# Editing a minibinder against a Chloroflexia ribonuclease HI family protein

The target was a ribonuclease HI family protein from a Chloroflexia bacterium.

Target sequence: MGSARPPVAPSPPPRKPARAVPGANYTLVFDGGSLGNPGKGYGSYEIVSPGGSLAARRVEFGNGMTNNQAEFRALLAGLEDLLERVGPSASELSIAIRGDSQLVIRGLTGEWRVKHPGLQPLHRQAGDMLKRFGSVDLAWHPRRESVRTFGH

Starting binder sequence: MLEKYKLRRLSRKQRKAKRLLMNNEEAYEKFKDIMRENPGDLEEAFYEMADLLFDLYVDLGEDTSELSEMDQDALFDIFLDIAREYEKNDQ

Structure prediction before any mutation:
């Protein structure tokens, strides 16, 4: 009968925030996919700084999307969000980008050719947005990191 | 359909990657699913197959630098060789 704390319903296990990359002003983690290939596209991204998470979003991209297109669109959504937050200061900032798509990462580093017509406009758009930052650190991480952060 | 691609001899590391993928039941089933989802489009399938192979190496504790040191064509040749073997043994 004494003081009662309100009961707290069990929450699902929390996802773990994306790991901030040391030395970067911001870290952007992304993941995309589709239900069917092509099919209904979805994506997730998180933006973190050394001070914590600034944004975490899940986005729906509509039908007729391949897994690879959804990966690019998830990155584009995250870059657009970050650019809106930092504005013209982007040119003075360093960002680290992490994802589980070799295509997106190696396509943007130039290590792989991106020849498929359905991917080329997305690749070009992402490349153009990256040029707005002072420096960009692109690296692949395994799928289990995406599952750790986004649950998918 | 795969006849449009030039068949090349695999290196020792490429043969290791092929063996690891084909001998892992779960990974090989996923490889076949990727083929089925991308009929006649091995170039689109390549990107998903590469991610599958990299994740397999992580899951098995293998050195992913063996894969990342391969260029795009070398990785494609692994998947082409597996895909041709699959079509040969499939109806």

Every structure and binding verdict here came from prediction, and none from measurement.

## Helix 3 and the target surface facing it

Trial 1 made the edit Asp59Glu in the binder's helix 3, where Asp59 only grazed target Arg144. The variant was set against the template (the best design so far, here the starting one), and its predicted binding was indistinguishable. Glu59 found no lasting partner, so lengthening an acid at this fringe position apparently offered little. The edit was dropped, as was every edit that did not improve on the template.

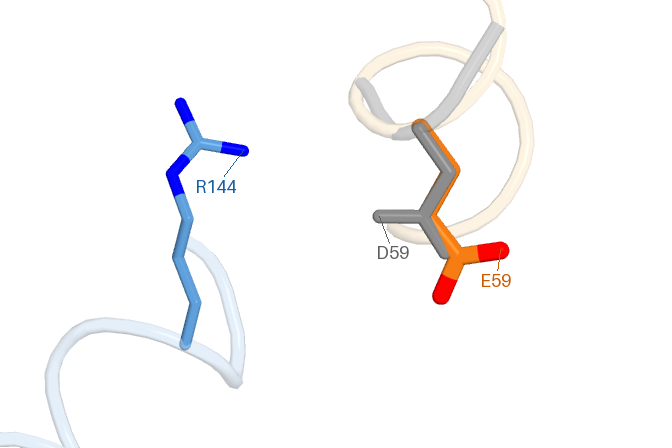
Asp59Glu near target Arg144, with the old side chain in gray, the new one in orange and target residues in blue. Dashes in these pictures mark polar contacts in a single prediction; the discussion ignores those that don't recur across predictions.

Trial 2 tested Asp55Lys, one helical turn away. Binder Asp55 lay against target Arg143 and hydrogen-bonded to its backbone. After the edit, the binder was predicted to hold the target far more loosely than the template did. Lys55 made no stable contact, and the losses spread along the helix: Glu44 and Glu48 lost their hydrogen bonds to target Asn68 and Asn67, and Asp51 came off target Ser101. A long, positive side chain probably suited this spot beside an arginine poorly.

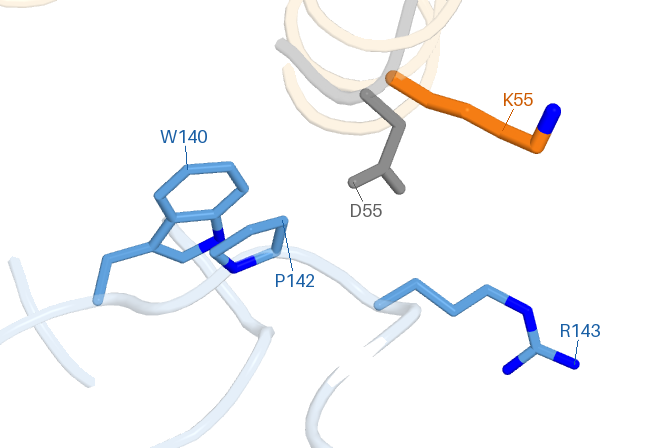
Asp55Lys with target Trp140, Pro142 and Arg143.

Trial 3 introduced Glu44Lys toward the other end of helix 3. Binder Glu44 hydrogen-bonded to target Asn68 and rested on target His116. The computed result was weaker binding. Lys44 lacked the hydrogen bond and only brushed His116, suggesting that it gave up the glutamate's contacts without supplying anything in their place.

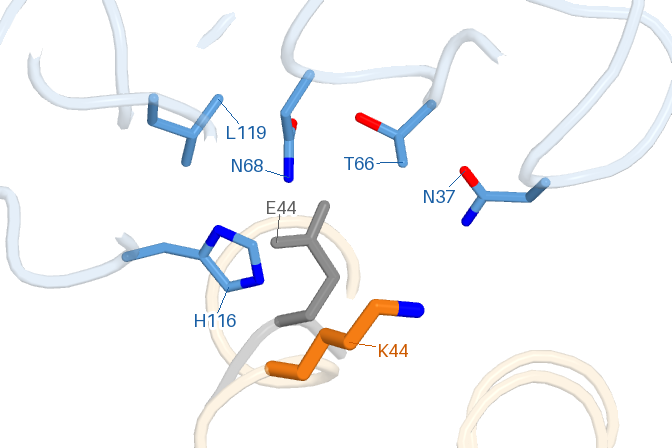
Glu44Lys with target Asn37, Asn68, His116 and Leu119.

Trial 4 made Tyr47Lys. The binder's tyrosine nestled among target Asn68, Leu103, Trp112 and Leu119. Set against the template, the variant was far inferior in predicted binding. Lys47 kept only the contact with Leu103. A slender chain with a charged tip was probably a poor substitute for a flat ring in these largely hydrophobic surroundings.

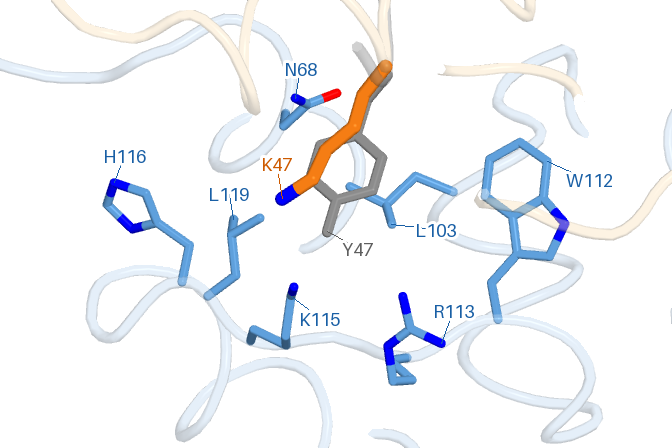
Tyr47Lys with target Asn68, Leu103, Trp112 and Leu119.

Trial 5 tested Phe54Ile, replacing a binder ring that lay against target Gln102 and Trp140. The edited binder was expected to grip more loosely than the template. Ile54 touched the same residues, so the identity of its partners did not explain the decline. The smaller, branched side chain may have covered them less well than an aromatic face.

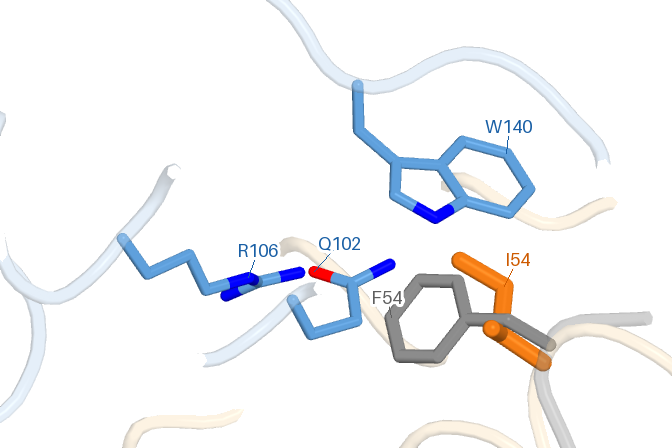
Phe54Ile with target Gln102, Arg106 and Trp140.

## Facing target Gln102, Trp112 and Arg143

Trial 6 introduced Asp51Ile in the middle of helix 3. Binder Asp51 sat against target Ser101 and Gln102 and hydrogen-bonded to the Gln102 backbone. Computed binding was far weaker. The variant could not be placed on the target with confidence, so its contacts could not be interpreted. An isoleucine side chain cannot accept a hydrogen bond, and it may have left a target backbone NH without a partner.

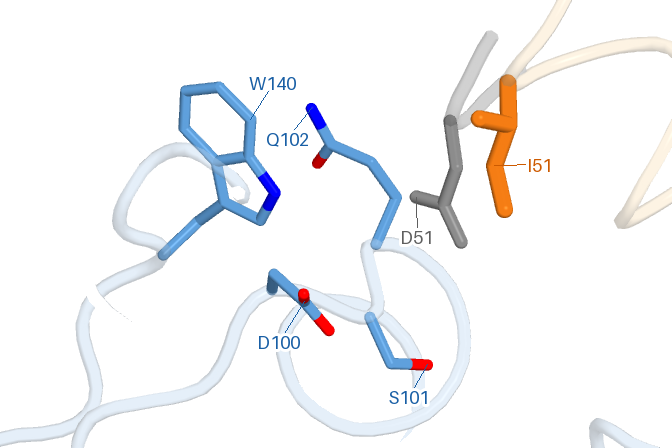
Asp51Ile with target Asp100, Ser101, Gln102 and Trp140.

Trial 7 replaced the same aspartate, with its hold on target Ser101 and Gln102, through Asp51His. Compared with the template, predicted binding was far inferior. His51 merely skimmed target Asp100. Binder Glu43 gained contacts with target Lys115 and His116, but Glu48 lost its bond to target Asn67, Asp55 its bond to target Arg143, and Val58 its packing on target Trp140. Since both a hydrophobic side chain and a polar ring fared badly, the site seemed to need a compact hydrogen-bond acceptor.

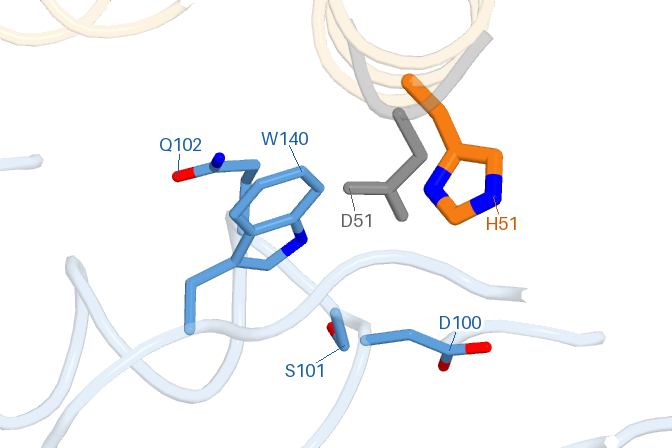
Asp51His with target Asp100, Ser101, Gln102 and Trp140.

Trial 8 made Ala50Phe, where the binder's methyl group rested on target Trp112. Afterward the binder was modelled as holding on more loosely than the template. Yet Phe50 reached target Gln102 and Arg106 as well as Trp112. Binder Asn38 also gained a hydrogen bond to target Asn37, while binder Asp41 and Glu43 engaged target His116. These additions did not account for the decline, though the bulky ring may have disturbed a close fit around Trp112.

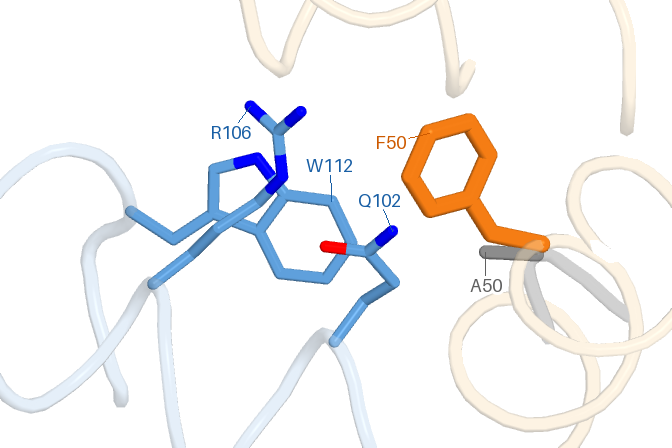
Ala50Phe with target Gln102, Arg106 and Trp112.

Trial 9 tested Tyr47Trp, enlarging the binder ring that sat among target Asn68, Leu103, Trp112 and Leu119. The calculation gave far weaker binding. Trp47 kept the other partners but lost Leu119, and binder Glu44 lost its hydrogen bond to Asn68. Being aromatic was evidently not enough, and the site probably depended on the size and shape of tyrosine.

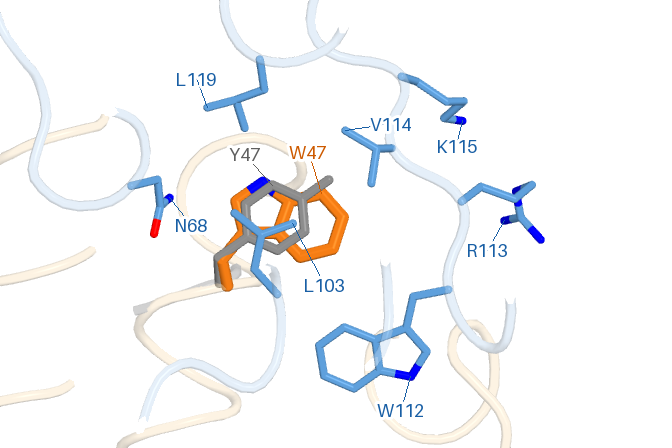
Tyr47Trp with target Asn68, Leu103, Trp112 and Leu119.

Trial 10 introduced Asp55Asn at the binder residue that lay on target Arg143 and bonded to its backbone. Set against the template, the variant showed superior predicted binding, and it became the new template. Asn55 preserved the backbone hydrogen bond and packed against target Trp140 instead of Arg143. Taken with the lysine result, this suggested that the position needed a short hydrogen-bonding group but no negative charge. A neutral amide may also have been cheaper to strip of water than a carboxylate.

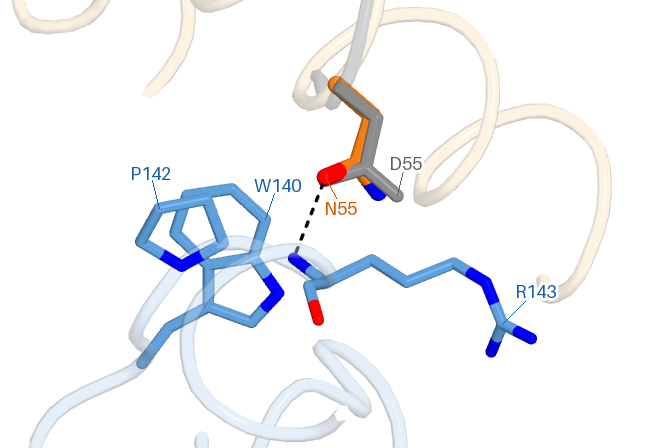
Asp55Asn with target Trp140, Pro142 and Arg143.

## Helix 1, a loop and helix 4

Trial 11 made Leu21Ile in the binder's helix 1, at a residue with no persistent target contact. The edited binder was predicted to hold on about as tightly as the template. Ile21 was equally uninvolved, so this exchange of similar hydrophobic side chains probably left the interface alone.

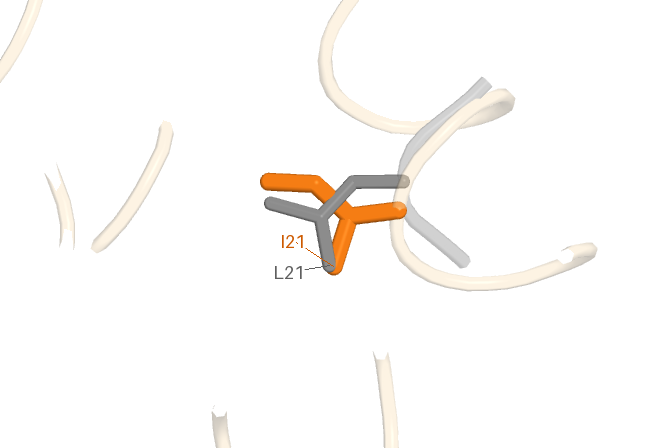
Leu21Ile, with no target residue near enough to be drawn.

Trial 12 tested Ser11Thr in a binder loop, where the serine had no regular partner on the target. Computed binding was essentially unaltered. Thr11 found no partner either, and its extra methyl group presumably had nothing on the target to pack against.

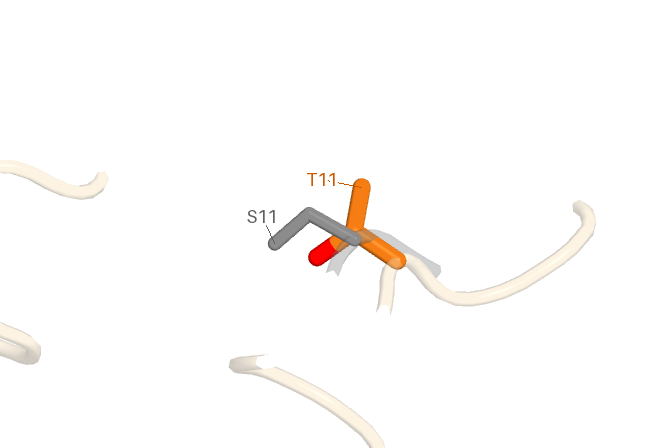
Ser11Thr, with no target residue close enough to show.

Trial 13 introduced Leu67Ile in the binder's helix 4, where the leucine lightly touched target Arg106. Predicted binding could not be told apart from the template's. Ile67 lost that faint contact, while binder Tyr47 gained a hydrogen bond to the backbone of target Arg113. Either both changes were minor or they offset each other, and the template kept Leu67.

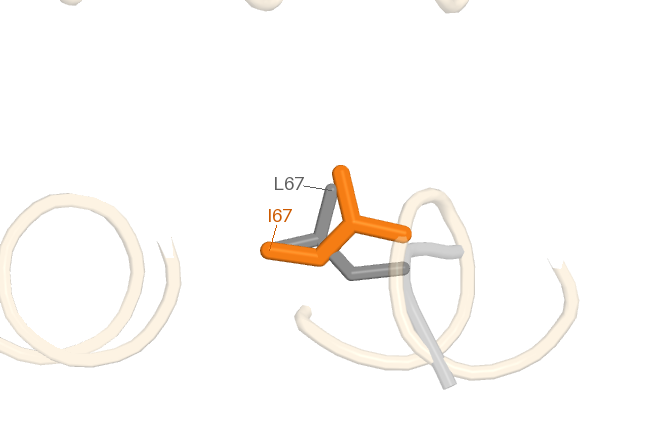
Leu67Ile, with no target residue within drawing range.

## Around target His116, Asn37 and Trp112

Trial 14 made Glu44Leu. In the template carrying Asn55, binder Glu44 both packed against target His116 and hydrogen-bonded to it. After the edit, the binder was predicted to hold the target more tightly, and this variant became the template.

Leu44 kept the packing without the hydrogen bond, and binder Tyr47 gained a bond to the target Arg113 backbone. That bond had also appeared with Leu67Ile without any predicted benefit, so it was unlikely to be the whole explanation. More plausibly, leucine offered the histidine ring a nonpolar surface without partly burying a charge. This also fitted the earlier result with lysine, which was charged and hardly met the ring.

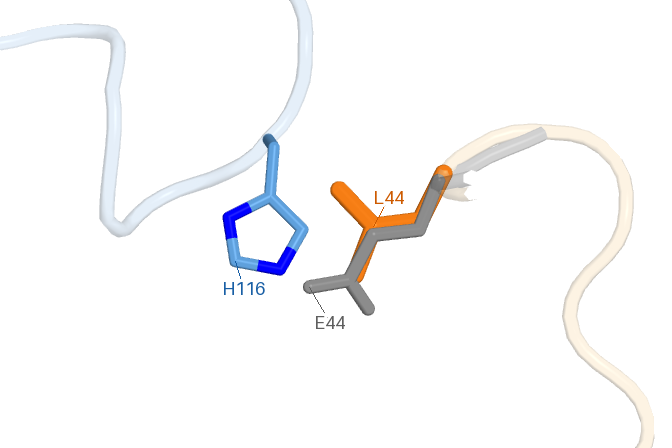
Glu44Leu with target His116.

Trial 15 tested Glu37Gln in the binder's helix 2, where the glutamate made glancing contact with target Asn37. The computation showed about the same binding as the template. Gln37 touched Asn37 just as lightly, suggesting that charge mattered little at this edge, and the edit was not kept.

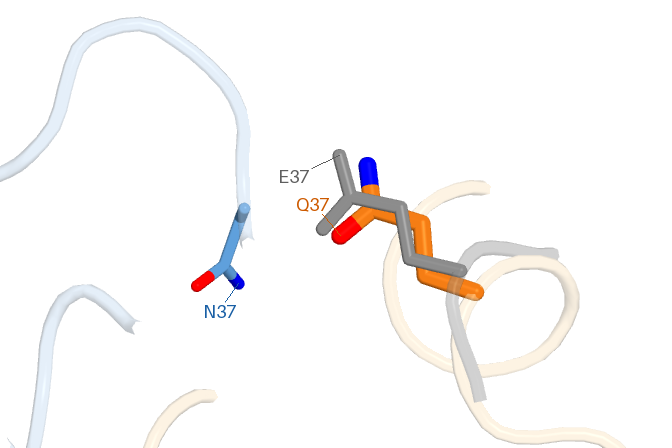
Binder edit Glu37Gln with target Asn37.

Trial 16 introduced Tyr47Arg. The binder's tyrosine now packed on target Leu103, Trp112 and Leu119 and bonded to the Arg113 backbone. Against the template, the variant's predicted binding was far inferior.

Arg47 hydrogen-bonded to target Asn68 and packed against it and Leu103, but it abandoned Trp112, Leu119 and Arg113. The backbone of binder Met70 gained a bond to target Arg106, whereas Leu44 left target His116 and Glu48 lost its bond to target Asn37. Like lysine and tryptophan, arginine failed to reach Leu119, and its new polar contacts apparently could not replace the tyrosine's fit.

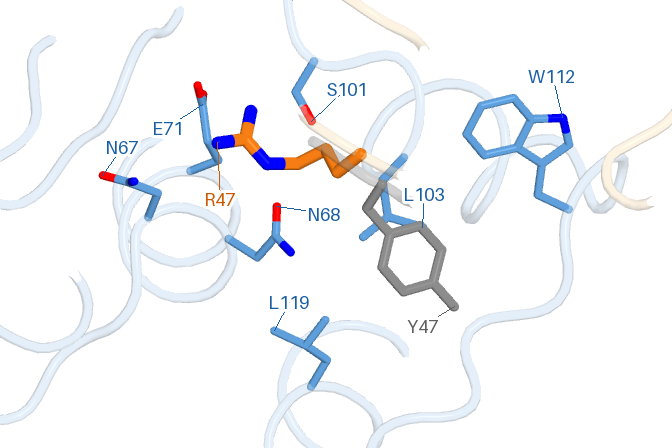
Tyr47Arg with target Asn68, Leu103, Trp112 and Leu119.

Trial 17 made Ala50Glu at the small binder residue resting on target Trp112. Afterward the binder was expected to hold on far more loosely than the template. Glu50 still touched Trp112, but binder Phe46 and Tyr47 both lost their packing on it, despite a new hydrogen bond from binder Asp41 to target His116. As with phenylalanine, extra bulk probably spoiled the fit, this time with the added cost of a charge beside a hydrophobic cluster.

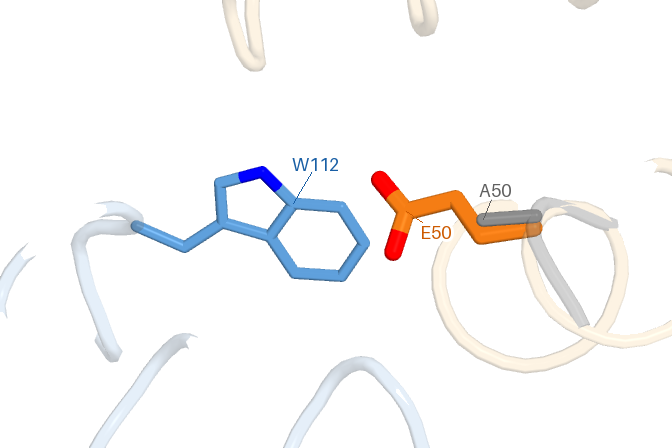
Ala50Glu with target Trp112.

## The complex and what the target wanted

The best design carried Glu44Leu/Asp55Asn. It was predicted to bind better than the starting design, and its interface was modelled with confidence.

Final binder sequence: MLEKYKLRRLSRKQRKAKRLLMNNEEAYEKFKDIMRENPGDLELAFYEMADLLFNLYVDLGEDTSELSEMDQDALFDIFLDIAREYEKNDQ

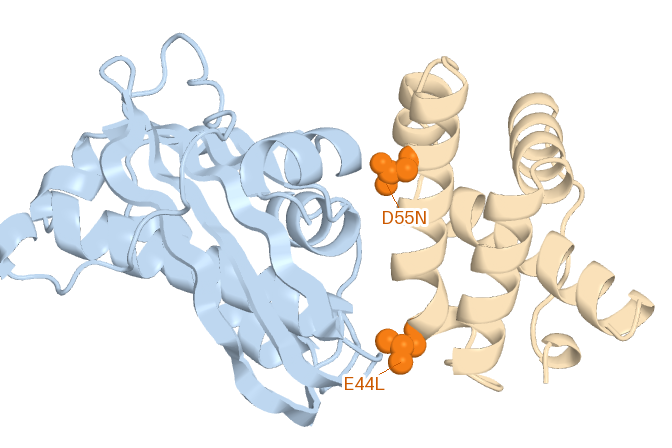
The whole final complex, with the target in pale blue, the binder in pale orange and the side chains that differ from the start as orange spheres.

The predictions favored an interface built on the binder's helix 3. They favored tyrosine at position 47, against target Leu103, Trp112 and Leu119, and a small alanine at 50 beside Trp112. Position 51 did best with aspartate bonded to the target Gln102 backbone, and 54 with phenylalanine against target Gln102 and Trp140. Neutral side chains were preferred at 44 and 55: leucine against target His116, and asparagine bonded to the target Arg143 backbone.

Other contacts in the final model were never edited, so their side-chain preferences remained untested. Binder Phe46, Gln72 and Leu75 surrounded target Trp112, while Gln72 also bonded to the target Arg113 backbone and Asp73 formed a salt bridge with that arginine. Binder Glu48 bonded to target Asn37 and Asn67, Val58 rested on target Trp140 and Pro142, and the Ser68 backbone bonded to target Arg106.

The predictions argued against lysine at binder position 44 or 55, positive charge or a larger ring at 47, and bulk at 50. They also disfavored isoleucine or histidine at 51 and isoleucine at 54. Conservative swaps at the fringe or away from the target made little computed difference. Overall, the models favored close-fitting side chains and intact hydrogen bonds to the target backbone over simply adding contacts.